Tuning a minibinder against a Gilvimarinus antitoxin domain protein

Target sequence: MNRAAENILTRWGISPSDQRLILGVPESENAYEEKGEYIIAIDDALKRLFENPKNIDQFMTMKNYNPPFCGLRPIDLLLSGDIRDFKKAWLAINAVARGHL

Starting binder: MTEEERERRARVLELAGEAVEYMKKHADLINSRALRAYFYGNIAGFLLEALESKSIKEIDKAWKELIENFDTLLKWIKEQ

The predicted pose of the binder on its target:
């Protein structure tokens, strides 16, 4: 069970029903845990990009026109529950975080 | 092209100019290659969507939202 990922989603303001769409159910143990690891990695990247963690909670719910988000909020990409979309979101956010340095 | 298409193109060109002015105004905060690419990427994506499918009302709403989000990001950058 990946409580760290659930706590992050709550901090981002994601409803319990949307959290279930994002992470799936624990019975799909490998997928559930892999999605959680991506959520943790995204949050770590945001914390590197923005020093004040209180402010980063909105980033995932702000409309973003860069690929792969293409006018959606980053969290909307994760609502598919498809691990490939988690990877796309991670890569895009991590690229900005790394390039900022 | 239709009159609606002409009006949309004119508005989008106007907003492209405003976006450039925004980038110039905040150049002291948007001061790395990655940040510039991020902001310009958002601007380009917005303008392309506006050209393709939005009414003037939808364009203006989306522009306001984009600038509000940019202002929020700049606030976060300034606090670092």
């Amino acid at each position: 069970m990946n409580r760290a990922a659930e706590n992050i989603l709550t901090r981002w303001g994601i409803s319990p029903s949307d959290q279930r769409l994002i992470l799936g159910v624990p019975e799909s143990e490998n997928a559930y845990e892999e999605k959680g690891e991506y959520i943790i990695a995204i949050d770590d990247a945001l914390k590197r990009l923005f020093e004040n963690p209180k402010n980063i909670d909105q980033f995932m719910t702000m409309k973003n026109y860069n690929p792969p988000f293409c006018g959606l909020r980053p969290i909307d990409l994760l609502l598919s529950g498809d691990i490939r979309d988690f990877k796309k979101a991670w890569l895009a956010i991590n690229a900005v975080a790394r390039g900022h340095l | 092209m239709t009159e609606e298409e002409r009006e949309r193109r004119a508005r989008v060109l106007e907003l492209a100019g405003e976006a450039v002015e925004y980038m110039k105004k905040h150049a002291d905060l948007i001061n790395s290659r990655a940040l510039r690419a991020y902001f310009y990427g958002n601007i380009a994506g917005f303008l392309l969507e506006a050209l393709e499918s939005k009414s003037i009302k939808e364009i203006d709403k989306a522009w306001k939202e984009l600038i509000e989000n940019f202002d929020t990001l700049l606030k976060w950058i300034k606090e670092q």

The target is an antitoxin Xre/MbcA/ParS-like toxin-binding domain-containing protein from Gilvimarinus, possibly just one domain of it, and the binder is a helical miniprotein of 80 residues. All structures and effects on binding described here are computed predictions, with no laboratory measurement behind them.

The site combines nonpolar target residues, including F50, F59, M62 and V96, with a loop carrying K63, N64, Y65 and N66. The binder's second helix brings Y38, N42, F46 and E49 to that loop. Its third helix lays L73 and W76 against the nonpolar patch and pairs E65 with target K63 in a salt bridge. Each mutant is built on, and compared with, the best design so far, called the reference. Substitutions always refer to the binder.

Problem: What happens with L35D in the second helix and N69L in the third?

Solution: Predicted affinity falls sharply. In the reference, L35 touches target H100 and N69 touches target M62, but the mutant cannot be placed reliably. A charge replacing a nonpolar contact may be costly, though the two effects cannot be separated.

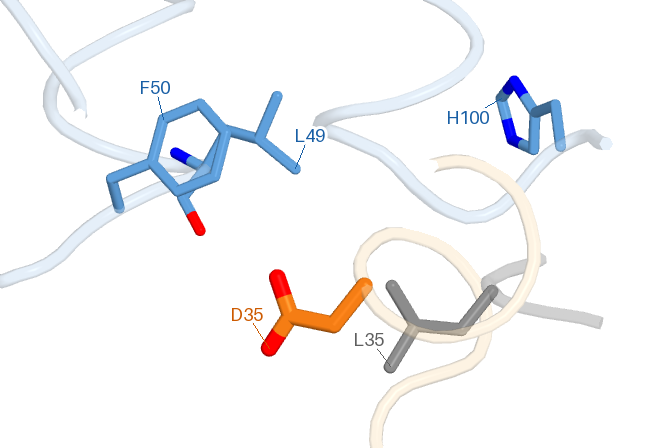
L35D near target L49, F50 and H100, with the old side chain gray, the new one orange and target residues blue. Dashes in these pictures mark polar contacts in a single prediction; the discussion ignores those that don't recur across predictions.

Problem: What does E79A do at the end of the third helix?

Solution: The mutant is predicted to bind more weakly. Glutamate hydrogen bonds to target N55, whereas alanine's methyl group finds no lasting contact. Losing that bond is the likely cost.

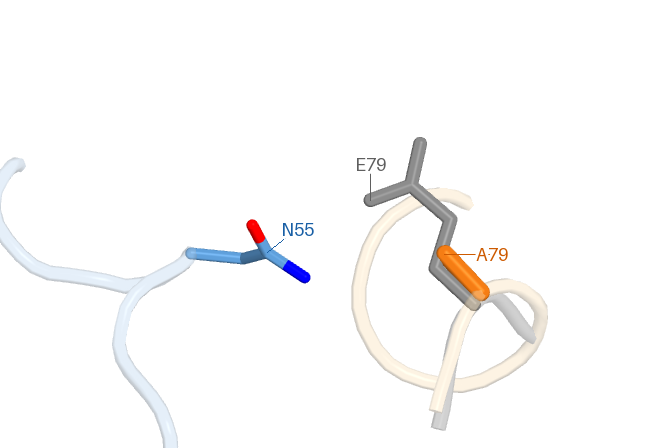
E79A beside target N55, with the old binder laid onto the new pose.

Problem: How does the second helix take Y38Q?

Solution: The result is a large predicted loss. Tyrosine rests against target F59 and V96, hydrogen bonds to N64 and has a backbone hydrogen bond with N66. With glutamine, no dependable complex emerges, suggesting that a polar amide cannot replace the ring's broad packing surface.

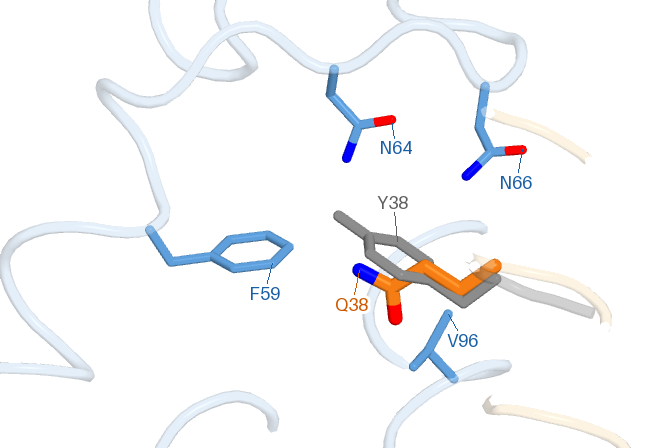
Y38Q among target F59, N64, N66 and V96.

Problem: Does L66M in the third helix change anything?

Solution: Predicted affinity is about the same, and leucine stays. Both nonpolar side chains lean on target Y65, apparently doing the same job. A new hydrogen bond from binder Q80 to the backbone of target E51 brings no evident benefit.

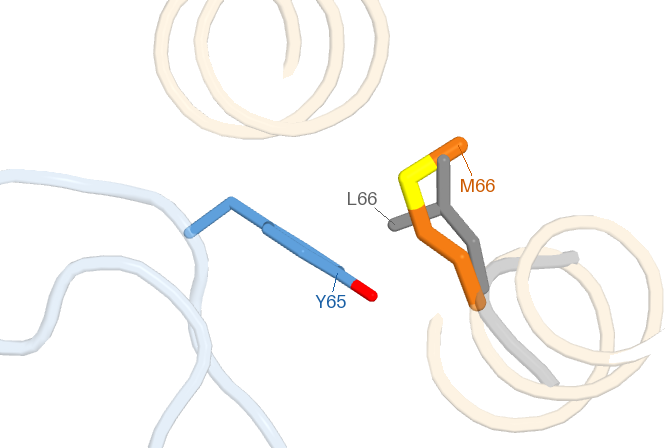
L66M next to target Y65.

Problem: What follows from N42L, facing the target loop?

Solution: This mutant is predicted to bind far more weakly. Asparagine touches target Y65 and hydrogen bonds to its backbone. Leucine's side chain cannot make that bond, which may be why the binder's placement becomes uncertain.

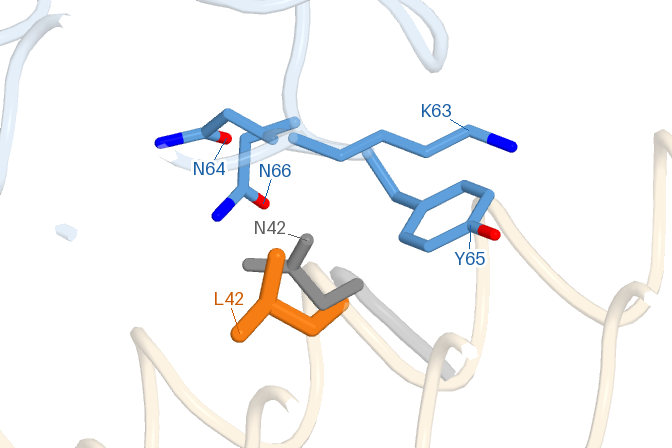
N42L with target K63, N64, Y65 and N66.

Problem: How does an aromatic ring fare in E79F?

Solution: Predicted affinity is lower. The hydrogen bond to target N55 disappears, phenylalanine finds no stable partner, and binder W76 loses touch with target F59. As with alanine, the missing polar contact seems to matter.

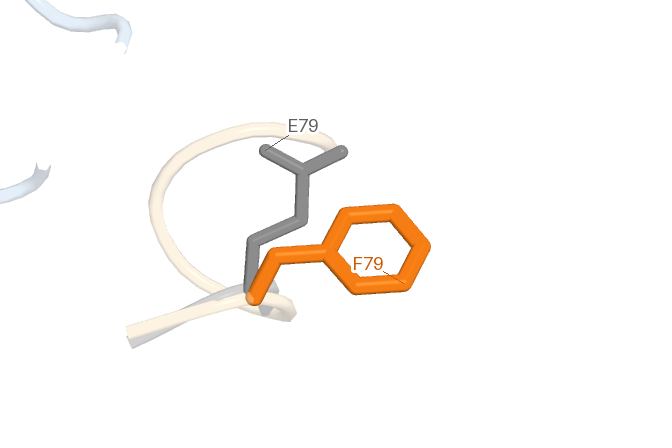
E79F, with the old binder laid onto the new pose.

Problem: What comes of combining F46H and L66P?

Solution: A steep predicted loss follows. Binder F46 and L66 meet target Y65 from separate helices, and the mutant has no trustworthy binding arrangement. Histidine is more polar than phenylalanine, and proline interrupts a helix's backbone hydrogen bonding, so either could be responsible.

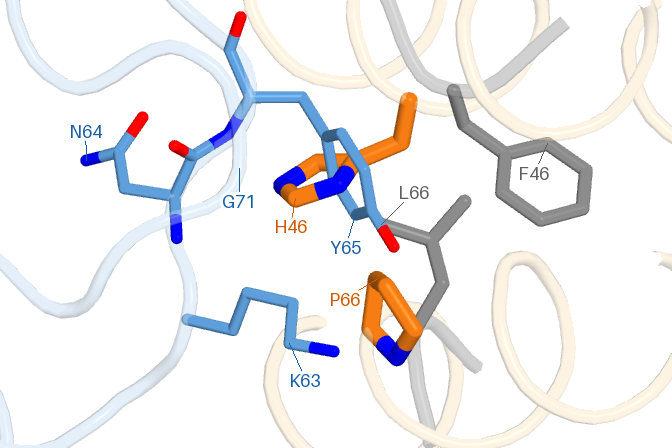
F46H and L66P laid onto the earlier design's pose, near target K63, N64, Y65 and G71.

Problem: What about F46E together with L73I?

Solution: Predicted affinity is far lower. Binder F46 normally meets target Y65, while L73 sits against target F50, F59 and M62. The mutant's position is unresolved. A charge beside the tyrosine, a differently branched side chain on the nonpolar patch, or both may spoil the fit.

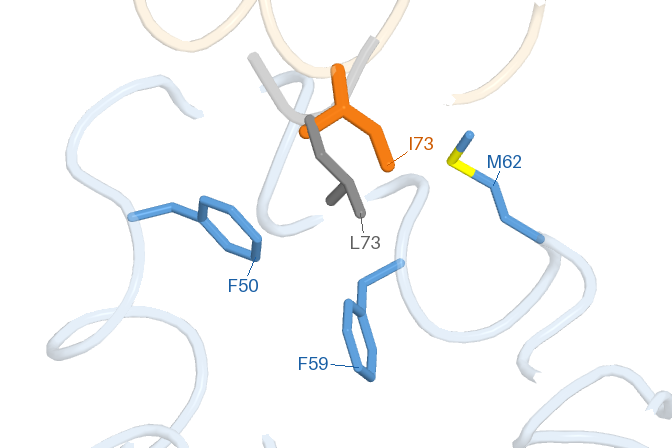
L73I with target F50, F59 and M62.

Problem: N42Q keeps the amide and adds a carbon, so what is the effect?

Solution: Predicted affinity falls. Glutamine retains the hydrogen bond to the backbone of target Y65, but its packing shifts from Y65 to N64. The loss is milder than with leucine, suggesting that both the amide and its reach matter.

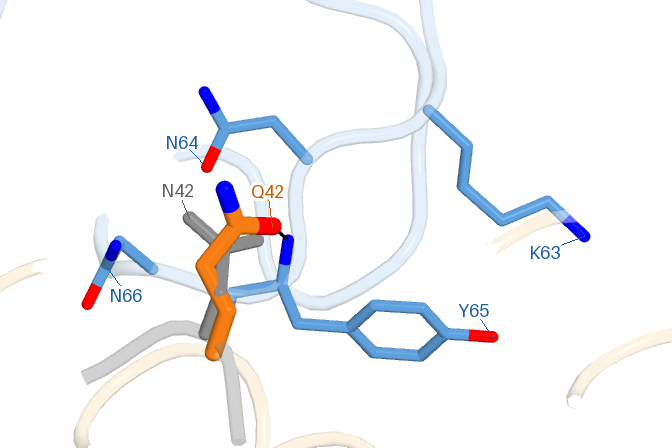
N42Q alongside target K63, N64, Y65 and N66.

Problem: How do E49D in the second helix and A62K in the third work together?

Solution: The mutant is predicted to bind much more tightly and becomes the reference. Local contacts do not explain why: position 49 still lies against target Y65, and position 62 still only grazes it. Elsewhere, binder N42 takes over from Y38 in hydrogen bonding with target N64 and N66, and target F50 trades binder L73 for L35. The gain may come from this resettling, and neither substitution can take sole credit.

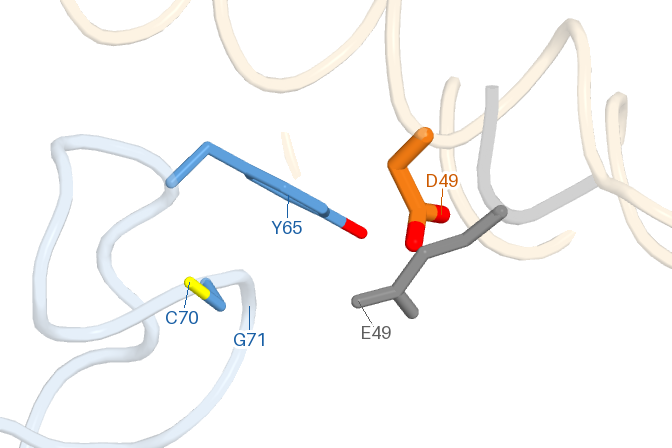
E49D near target Y65, C70 and G71.

Problem: What do the larger side chains of A37R and G41S do on the second helix?

Solution: They bring a large predicted loss. Alanine nestles against target V96, G99 and L101. Arginine exchanges the L101 contact for H100 and hydrogen bonds to the target backbone at A95 and H100. Serine bonds to target N66, which glycine only brushed. Extra hydrogen bonds need not help, perhaps because fitting polar groups here means crowding and shedding bound water.

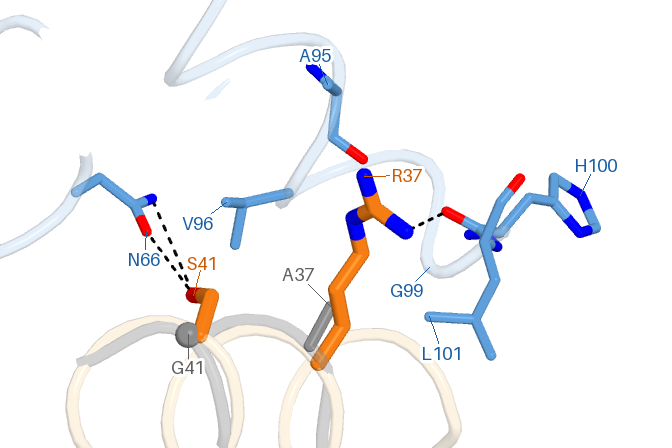
A37R and G41S with target N66, A95, V96, G99, H100 and L101.

Problem: How does L66H compare with the reference?

Solution: Predicted affinity drops steeply. Leucine presses against target Y65, but histidine hardly reaches it. Binder Y38 regains its bonds with target N64 and N66, while binder L35 loses target F50 and binder W76 loses target N52 and K54. Since methionine is tolerated, position 66 appears to need nonpolar packing.

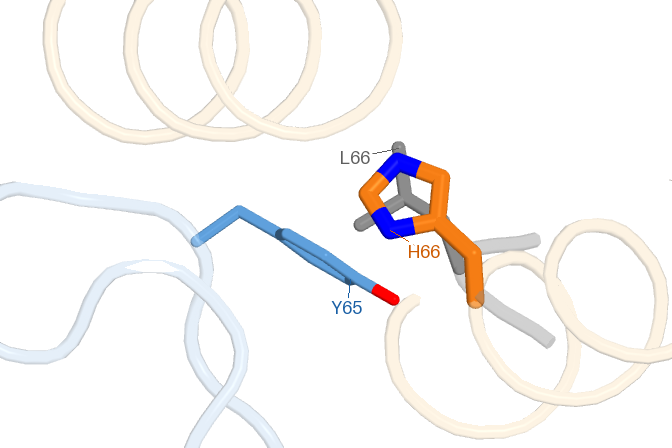
L66H beside target Y65.

Problem: Does moving a methyl branch with I77L matter in the third helix?

Solution: It gives a predicted loss. Both isomers touch target F50, so the contacts offer no clear explanation, although isoleucine's shape may fit the ring better.

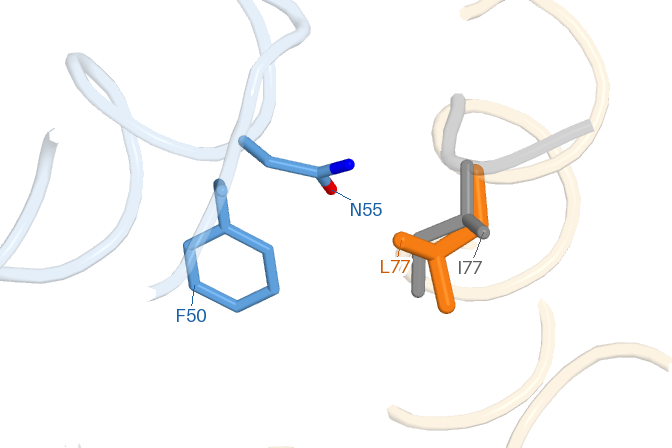
I77L near target F50 and N55.

Problem: What happens when D49V replaces an acid with a nonpolar group?

Solution: Predicted affinity rises, and V49 joins the reference. Valine keeps the contact with target Y65 and adds C70, while binder Q80 loses a hydrogen bond to the backbone of target E51. An uncharged side chain plausibly suits these neighbors, since a carboxylate is costly to shield from water.

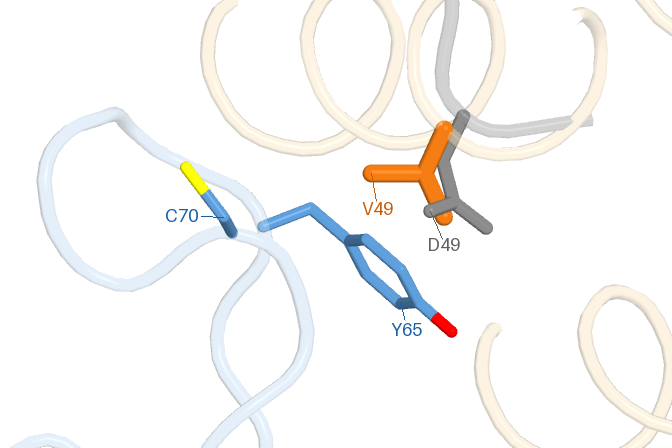
D49V with target Y65 and C70.

Problem: What is the effect of V49E paired with W76E?

Solution: The pair is predicted to bind much more weakly. Binder E49 still touches target Y65 and C70. Like tryptophan, E76 contacts target N52 and K54, but it gives up packing against N55 and Q58 and hydrogen bonds to Q58 instead. With so much retained, the added negative charge is a reasonable suspect, at either position or both.

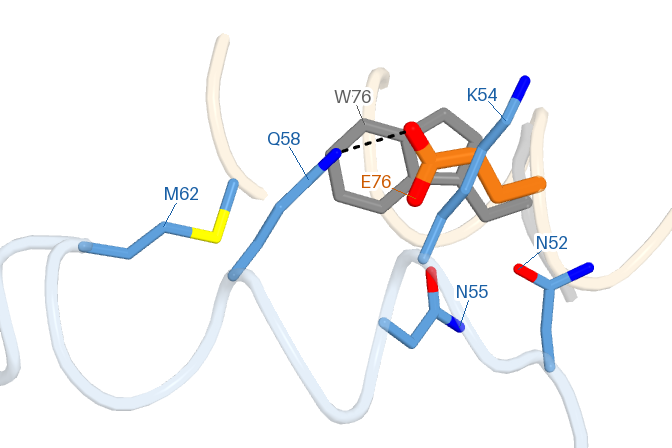
W76E among target N52, K54, N55, Q58 and M62.

Problem: How does the binder respond to W76S alone?

Solution: Predicted affinity is essentially unchanged, so the reference stands. Serine gives up tryptophan's packing against target K54, N55 and Q58, keeps the backbone hydrogen bond with N52 and adds a hydrogen bond to N55. Binder L73 also returns to target F50. These gains may offset the missing ring.

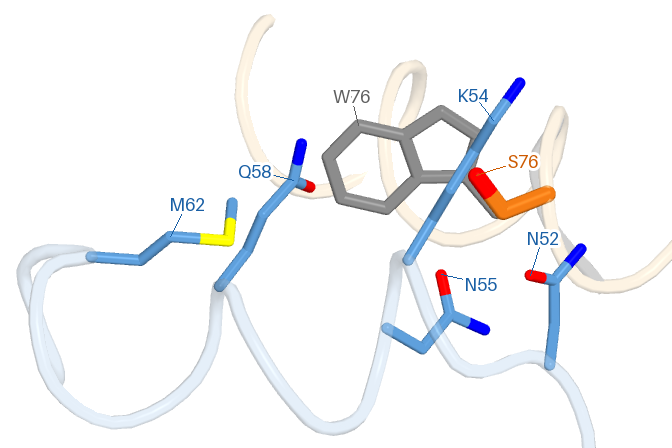
W76S near target N52, K54, N55, Q58 and M62.

Problem: What does an amide do there, in W76N?

Solution: This is a predicted gain, and N76 is carried forward. Asparagine loses tryptophan's contact with target Q58 but keeps the backbone bond with N52, lies against N52, K54 and N55, and hydrogen bonds to N55. It seems to combine serine's polar contact with packing that serine lacks. Binder L73 also gains target F50 and a backbone bond with N55, and binder N42 settles against target N64.

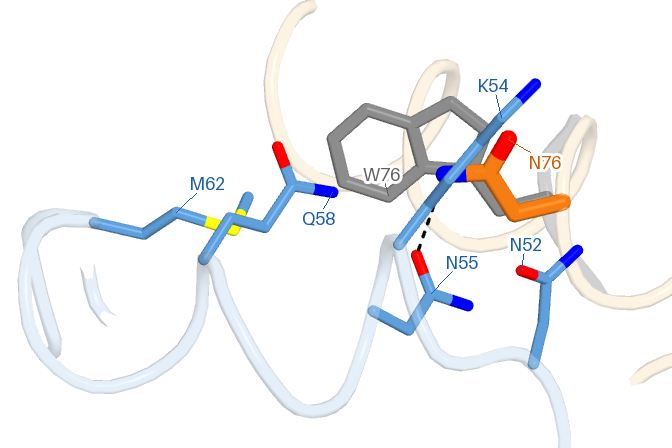
W76N with target N52, K54, N55, Q58 and M62.

Problem: What does V49P do to the second helix's interface?

Solution: Predicted affinity holds about level, and valine stays. Proline lacks valine's steady contact with target Y65, binder N42 stops packing against target N64, and binder K62 approaches the like charge of target K63. These changes do not explain the tolerance, but it hints that valine's earlier advantage owes more to removing a charge than to packing.

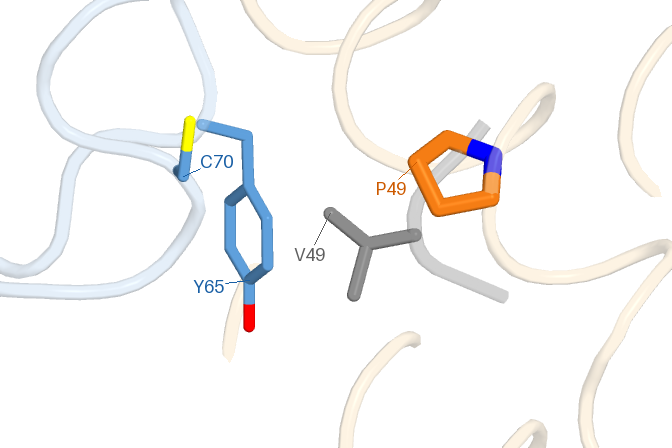
V49P beside target Y65 and C70.

The best design overall carries E49V, A62K and W76N relative to the start. It is predicted to bind much more tightly, with a confidently modelled interface.

Final binder: MTEEERERRARVLELAGEAVEYMKKHADLINSRALRAYFYGNIAGFLLVALESKSIKEIDKKWKELIENFDTLLKNIKEQ

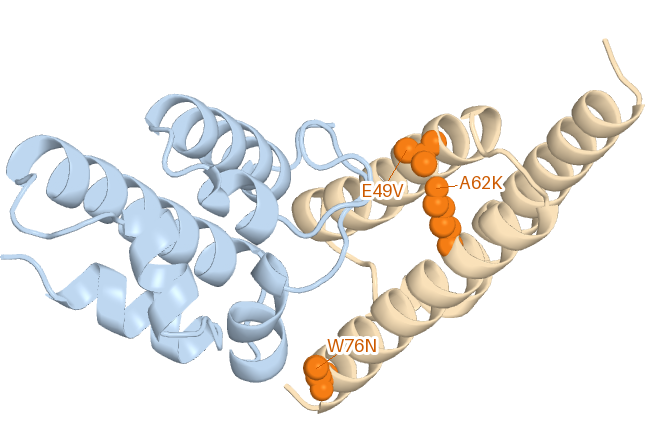
The final complex, with the target pale blue, the binder pale orange and side chains that differ from the start as orange spheres.

The predictions favor a binder that meets target Y65 with nonpolar side chains, phenylalanine at 46 and leucine or methionine at 66, while asparagine at 42 hydrogen bonds to the same loop. Position 49 does best uncharged. Lysine at 62 belongs to the largest predicted gain, though its own contribution is unknown.

On the target's nonpolar surface, the favored design puts aromatic Y38 against target L49, F59 and V96, and gathers L35, L73 and I77 around target F50. Near target N55, it uses a compact amide at 76, and glutamate at 79 fares better than alanine or phenylalanine in the starting design.

The predictions argue against glutamine at 38, leucine or glutamine at 42, histidine at 66 and leucine at 77. They also caution against acids at 35, 46 and 76, proline at 66 and larger polar residues at 37 and 41, although that evidence comes only from paired substitutions.